# Designing a minibinder for a DUF1871 family protein

The target is a DUF1871 family protein from Actinomycetes, or possibly one domain of it.

Target sequence: MDAADPEDDLRRLLNEWDPIGVADLVQDEYDCLITPLLDRLKREAGRTELREFLSHELTDHFGLDHPYDVDGMADRLTVWWTSTHPQI

The starting binder is a helical miniprotein of 93 residues: SEEEERKEQAQKYLKALEYYKSLLANEKLVKRLAEKDIEHLVDIYRKVLKLVKEILEEFGYIPEELEKVLKEIFSLYEEIFEKYPQVEKKLNQ

Co-folded model of the target and the binder:
Amino acid sequence: MDAADPEDDLRRLLNEWDPIGVADLVQDEYDCLITPLLDRLKREAGRTELREFLSHELTDHFGLDHPYDVDGMADRLTVWWTSTHPQI
Amino acid sequence: SEEEERKEQAQKYLKALEYYKSLLANEKLVKRLAEKDIEHLVDIYRKVLKLVKEILEEFGYIPEELEKVLKEIFSLYEEIFEKYPQVEKKLNQ
């Protein structure tokens, strides 16, 4: 009996997003984002909070000095979470 | 071709190593990590070592282009260990 593992699902989404371009070789590069993102999704953080978190982490944790698609990723996270955790 | 596939694979390793070199060469970022998120610097070191192991397993040697970047990365860590000894101490735990 298999239950969906949200950490594995989120790792897949983060690796598909792959703002640095290293996920083919370093599949755990974004694992540090998993717990903070799940905590935010579980308390129903909005798109703006998710975008601000991702933008901050890309700059201050990963050292990227130009924008990447944080708005699109925030949307994908919200769609994923609501489709797998319906509020009703 | 086989040679083109090997060159493409080496370029993937180069991209990852250049990313880590760029991060480690950013003195402001390294200072912040060493003071507030030391585990990230330690994790990068371990990830680089894992990449070296994978390069050796894939090619049987370290291609010259990758070796140059690796030497730069480890030279940057020697400077980091000198400036922030707590990073080396944490790595050795």
């Amino acid at each position: 009996m298999d239950a969906a593992d949200p950490e594995d699902d989120l790792r897949r989404l983060l690796n598909e997003w792959d703002p640095i371009g290293v996920a083919d070789l370093v599949q755990d590069e974004y694992d540090c984002l998993i717990t903070p993102l799940l905590d935010r999704l579980k308390r129903e953080a909005g798109r703006t909070e998710l975008r601000e978190f991702l933008s901050h982490e890309l700059t201050d944790h990963f050292g990227l000095d130009h924008p990447y698609d944080v708005d699109g990723m925030a949307d994908r996270l919200t769609v994923w979470w609501t489709s797998t955790h319906p509020q009703i | 071709s086989e040679e083109e596939e090997r060159k493409e694979q080496a370029q993937k390793y180069l991209k990852a190593l250049e990313y880590y070199k760029s991060l480690l060469a950013n003195e402001k970022l390294v200072k912040r990590l060493a003071e507030k998120d030391i585990e990230h610097l330690v994790d990068i070191y371990r990830k680089v070592l894992k990449l070296v192991k994978e390069i050796l397993e894939e090619f049987g040697y370290i291609p010259e282009e990758l070796e140059k970047v690796l030497k730069e990365i480890f030279s940057l860590y020697e400077e980091i260990f000198e400036k922030y000894p707590q990073v080396e101490k944490k790595l050795n735990q």

The site spans two stretches of the target, Ile20 to Glu29 and Thr59 to Leu64. Each is part loop and part helix, and mixes acidic with hydrophobic side chains.

All structures and outcomes here are computed predictions about the interface, not measurements. Each mutant is made from the best design so far, called the incumbent, and compared with it.

## K47R

Problem: Can arginine stand in for Lys47 in the binder's third helix?

Solution: K47R is predicted to destabilize the complex severely, so the starting design stays. Lys47 rests against target Val26 and forms a salt bridge with target Glu29. The mutant cannot be placed reliably on the target, which hides the cause but suggests that positive charge alone is insufficient.

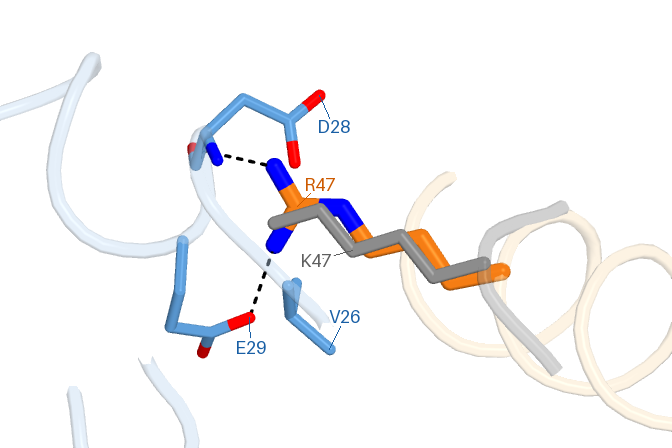
K47R near target Val26, Asp28 and Glu29, with the old side chain gray, the new one orange and target residues blue. Throughout, dashed lines are the polar contacts of just the one model drawn; the text goes by what most predictions agree on, which may be fewer bonds.

## R32M

Problem: What follows when Arg32, in the binder's second helix, becomes an uncharged methionine?

Solution: Predicted binding is about the same, and Arg32 stays. Both side chains lie against target Asp60, so this contact does not seem to need a charge.

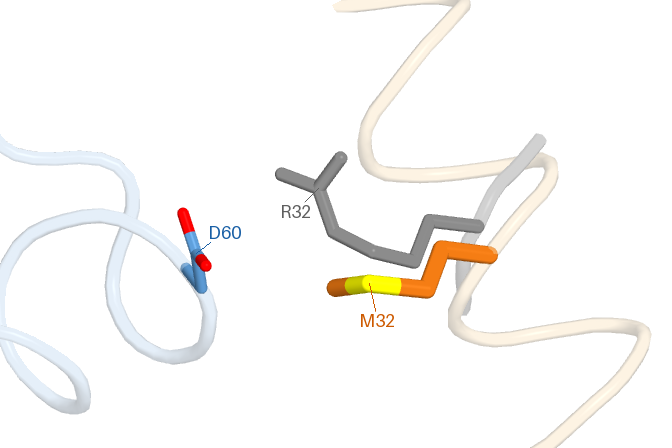
R32M beside target Asp60.

## K15Q

Problem: How does neutral glutamine compare with Lys15 in the binder's first helix?

Solution: There is no clear predicted gain or loss, and the change is set aside. Lysine leans on target Gly21, whereas glutamine hydrogen-bonds to that residue's backbone, apparently an even trade.

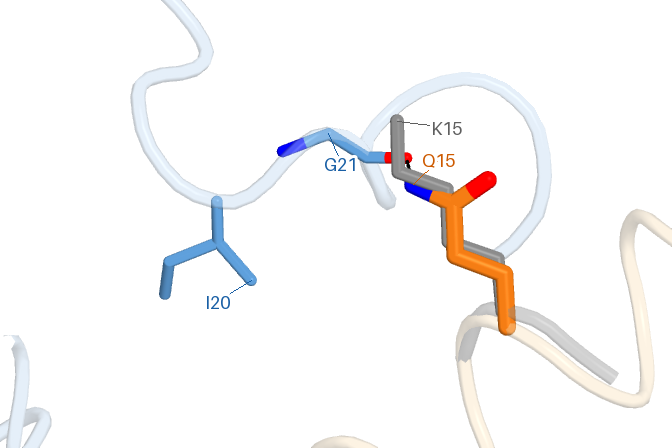
K15Q with target Ile20 and Gly21.

## H40R

Problem: What happens if His40, in the binder's third helix, becomes arginine?

Solution: This mutant is predicted to bind far more tightly and becomes the incumbent. Like histidine, arginine sits against target His61 and hydrogen-bonds to its backbone. It also reaches target Phe62 and forms a salt bridge with target Glu29. Nearby, binder Lys47 gains packing against target Asp28 and a hydrogen bond to its backbone. Arginine's length and charge probably help by linking both stretches of the site.

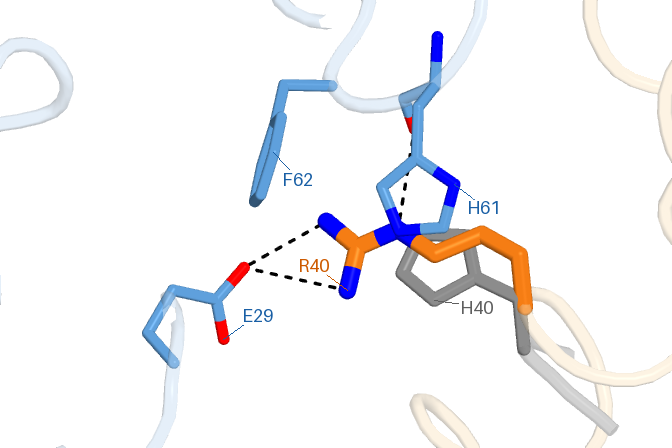
H40R among target Glu29, His61 and Phe62.

## Q9V

Problem: Does it matter if Gln9, in the binder's first helix, becomes a compact valine?

Solution: Predicted stability hardly moves, so Gln9 remains. Glutamine only grazes target Leu25, and valine makes no lasting contact. Binder Leu51 also loses touch with target Val26, at little apparent cost.

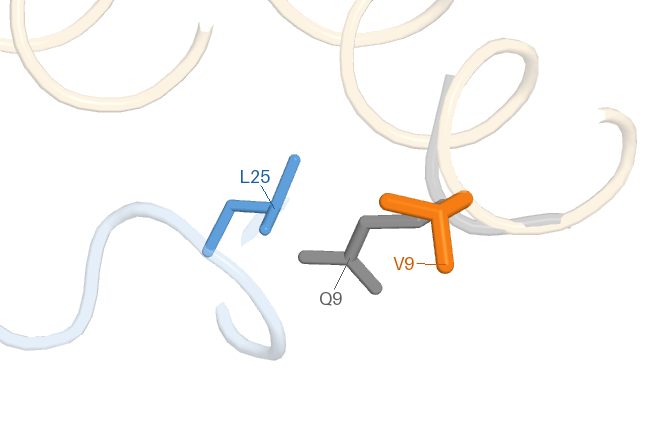
Q9V near target Leu25.

## Y20H and K47H

Problem: How does the binder fare with histidines replacing Tyr20 in its first helix and Lys47 in its third?

Solution: The predicted loss is large, and neither change is kept. In the incumbent, Tyr20 packs against and hydrogen-bonds to target Glu29, while Lys47 engages target Val26, Asp28 and Glu29. The mutant has no dependable bound structure. Histidine, shorter and mostly neutral, may serve this acidic patch poorly, but the two effects cannot be separated.

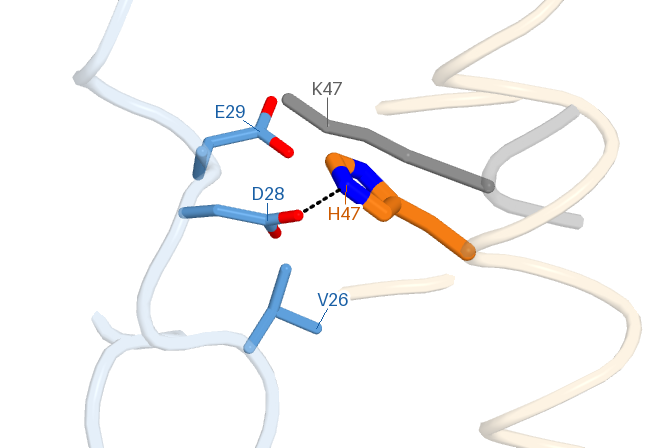
K47H with target Val26, Asp28 and Glu29.

## D37V and R40Y

Problem: What if Asp37, in a binder loop, becomes valine while nearby Arg40 becomes tyrosine?

Solution: The pair is predicted to destabilize the complex greatly, and the incumbent stands. Asp37 hydrogen-bonds to target His61, which valine merely brushes. Tyrosine lies against target Glu29, His61 and Phe62, but trades the Glu29 salt bridge for a hydrogen bond and drops the bond to the His61 backbone. Binder Leu51 also leaves target Val26. The lost polar contacts are a plausible cause, though neither change is tested alone.

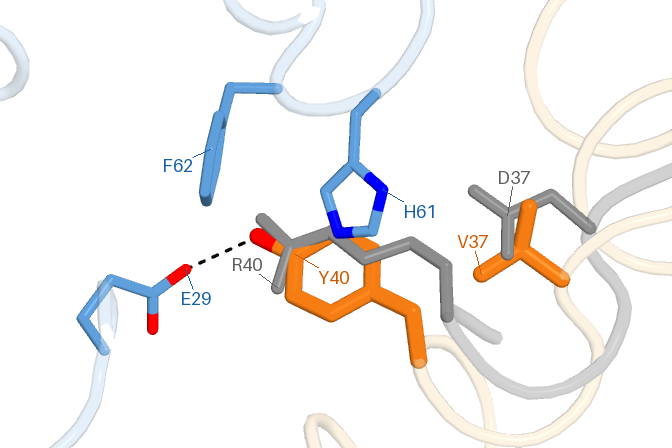
R40Y and D37V with target Glu29, His61 and Phe62.

## K15F

Problem: What does an aromatic phenylalanine do in place of Lys15 in the binder's first helix?

Solution: K15F is predicted to stabilize the complex, and it joins H40R in the incumbent. The ring keeps lysine's contact with target Gly21 and extends to Val22. Since polar glutamine makes little difference here, the benefit likely comes from covering more nonpolar surface on this target loop.

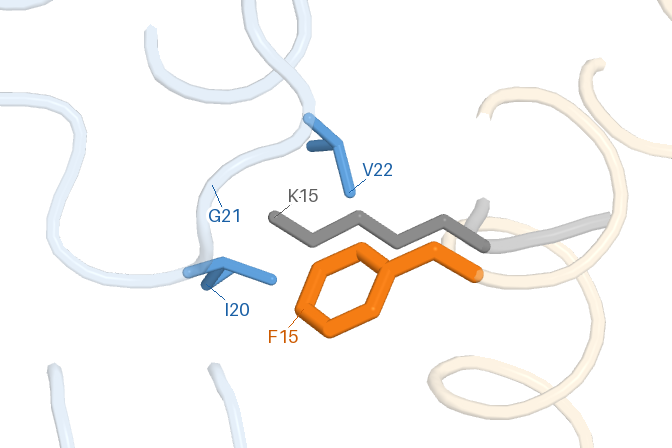
K15F beside target Ile20, Gly21 and Val22.

## E54D

Problem: Is there any effect from shortening Glu54, in the binder's third helix, to aspartate?

Solution: The mutant is predicted to bind about as tightly and is not adopted. Glutamate just skims target Leu25, so little seems at stake when aspartate falls short of it.

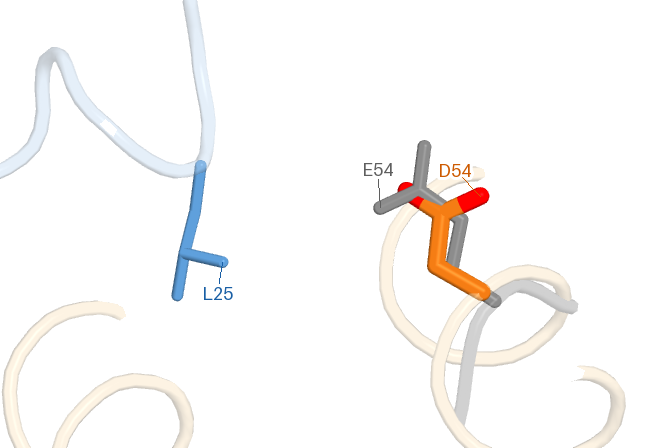
E54D near target Leu25.

## R40F

Problem: How does phenylalanine perform in place of Arg40 in the binder's third helix?

Solution: R40F is predicted to bind more weakly, so arginine stays. The ring nestles against target Cys32, His61 and Phe62, and binder Leu33 and Asp37 gain packing against His61. However, phenylalanine can form neither the salt bridge to target Glu29 nor the hydrogen bond to the His61 backbone. Extra packing apparently cannot repay those losses.

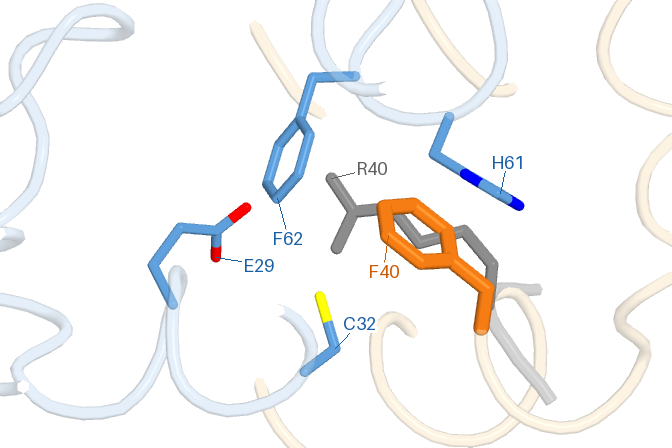
R40F among target Glu29, Cys32, His61 and Phe62.

## V48I

Problem: What comes of enlarging Val48, in the binder's third helix, to isoleucine?

Solution: The prediction is essentially unchanged, and Val48 is retained. Neither side chain keeps in contact with the target, which probably explains the indifference.

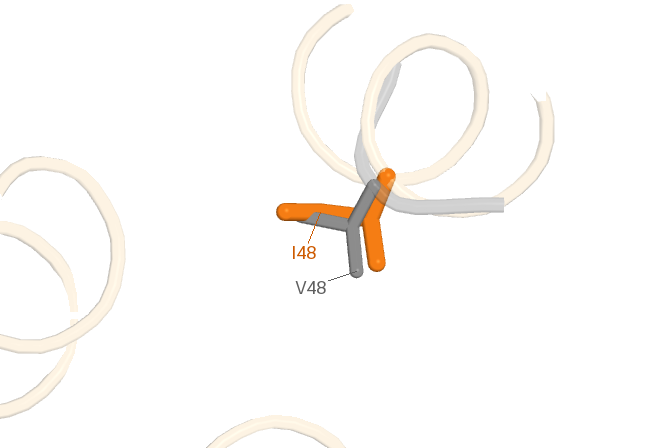
V48I, with no target residue close enough to draw.

## R32K

Problem: Can lysine replace Arg32 in the binder's second helix?

Solution: Predicted binding holds level, and the incumbent is kept. In this design Arg32 both presses against target Asp60 and forms a salt bridge with it. Lysine preserves only the bridge, which appears sufficient.

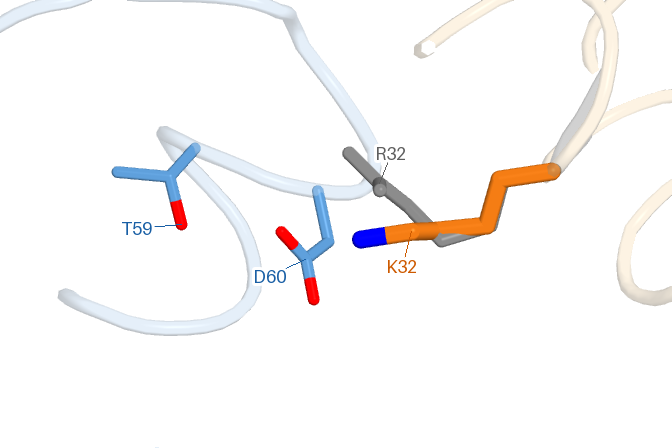
R32K with target Thr59 and Asp60.

## L23M

Problem: How does flexible methionine compare with branched Leu23 in the binder's first helix?

Solution: The two are predicted to bind about equally, so leucine stays. Each offers a hydrophobic surface to target Phe62, and the difference in shape seems unimportant. Binder Leu29 loses contact with target Asp60 without evident penalty.

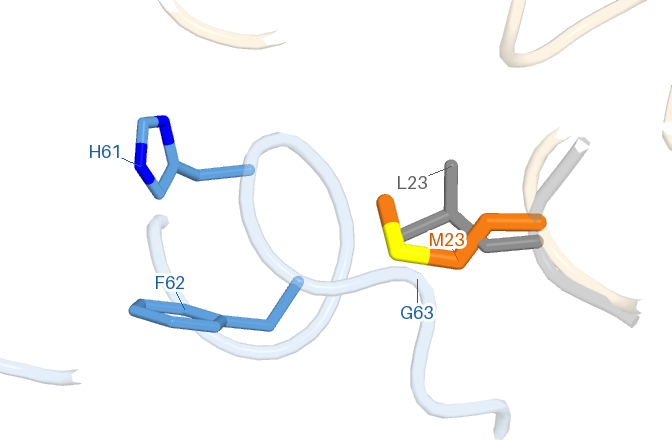
L23M beside target His61, Phe62 and Gly63.

## L29H and R32W

Problem: What happens when the binder's second helix takes histidine for Leu29 and tryptophan for Arg32?

Solution: Predicted stability is much the same, and neither change carries forward. Histidine exchanges leucine's packing against target Asp60 for a hydrogen bond to its backbone. Tryptophan still touches Asp60 but lacks the salt bridge. These effects may each be small, or they may cancel.

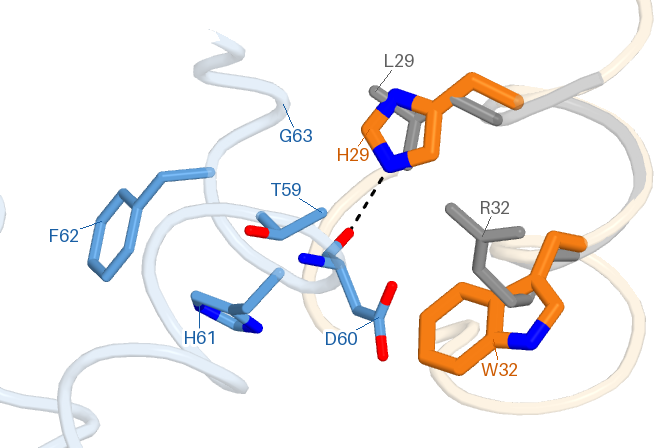
L29H and R32W along target Thr59 to Gly63.

## E27D

Problem: What is the effect of trimming Glu27, in the binder's second helix, to aspartate?

Solution: No appreciable shift in binding is predicted, and Glu27 remains. The charge is conserved, and neither residue has a persistent partner on the target.

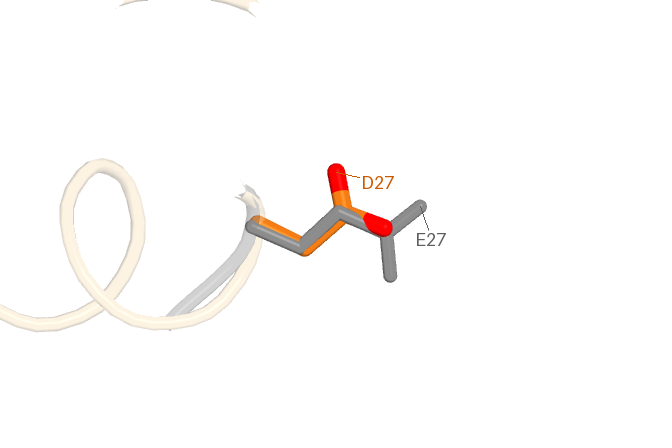
E27D, with no target residue near enough to show.

## L23N and K50R

Problem: How does the binder respond to asparagine for Leu23 in its first helix, together with arginine for Lys50 in its third?

Solution: The pair brings a predicted gain, and both changes enter the incumbent. Asn23 replaces leucine's packing against target Phe62 with a hydrogen bond to its backbone. Arg50 forms a salt bridge with target Asp28, where lysine has no lasting contact. Binder Leu29 again parts from target Asp60. Either new polar interaction, or both, could account for the result.

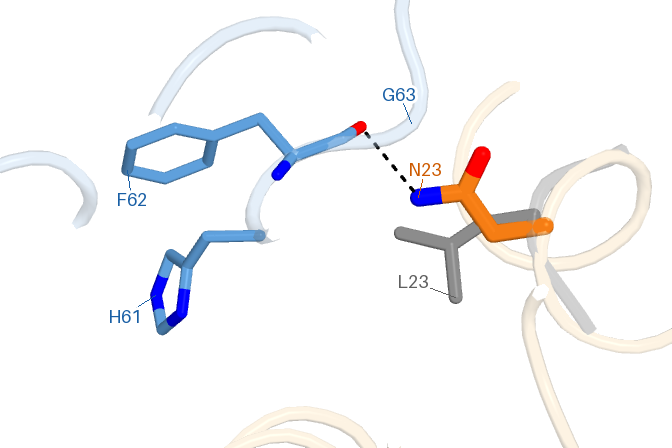
L23N beside target His61, Phe62 and Gly63.

## D37R and R50K

Problem: What if binder loop residue Asp37 becomes arginine while Arg50, in the third helix, returns to lysine?

Solution: This mutant is predicted to bind far more weakly, so both changes are dropped. Arg37 hydrogen-bonds to the backbone of target His61 in place of aspartate's bond to that residue, and Lys50 gives up the salt bridge to target Asp28.

The binder also shifts on the target. Its Arg40 leaves target His61 and meets Val26 and Asp28, while its Arg32 no longer lies against target Asp60. Reversing a charge near Arg40 may drive this rearrangement, although the paired changes leave that uncertain.

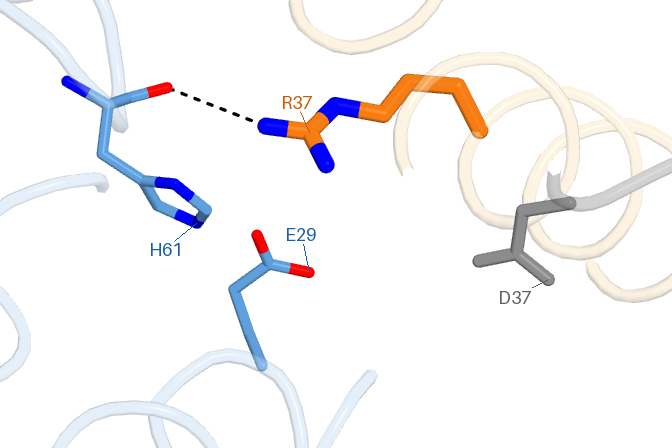
D37R with target Glu29 and His61, the old binder superimposed on the new pose.

## The design with K15F, L23N, H40R and K50R

The best design overall carries these four changes. It is predicted to bind far more tightly than the start, with a confidently modelled interface.

Final sequence: SEEEERKEQAQKYLFALEYYKSNLANEKLVKRLAEKDIERLVDIYRKVLRLVKEILEEFGYIPEELEKVLKEIFSLYEEIFEKYPQVEKKLNQ

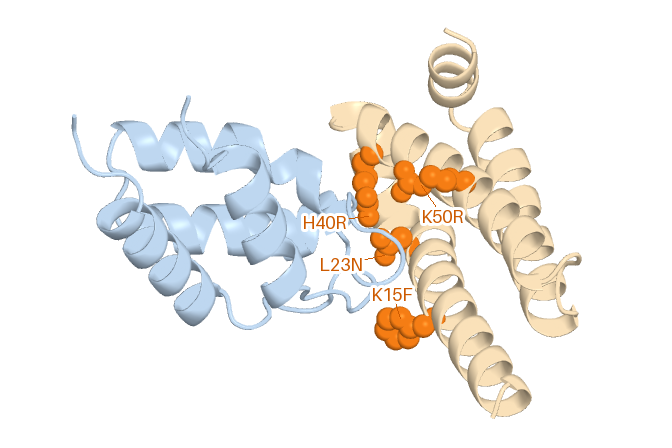
The final complex, with the target pale blue, the binder pale orange and side chains that differ from the start as orange spheres.

## What this target wants from a binder

The predictions favor long, positive side chains facing target Asp28 and Glu29. Binder Arg40 is the clearest case, tying target Glu29 to His61 and Phe62, while position 47 prefers lysine. Binder Tyr20 and Asp37 hydrogen-bond to target Glu29 and His61, respectively, and look worth preserving, though neither is changed alone.

Around that core, the predictions favor an aromatic ring at binder position 15, covering target Gly21 and Val22. They also favor binder Asn23 and Arg50 as a pair, reaching the target's Phe62 backbone and Asp28. Binder position 32 accepts varied side chains, and the changes tried at 9, 27, 48 and 54 matter little.

The predictions argue against replacing binder Lys47, even with arginine, against trading Arg40's polar contacts for aromatic packing, and against combinations that pull Arg40 away from target His61.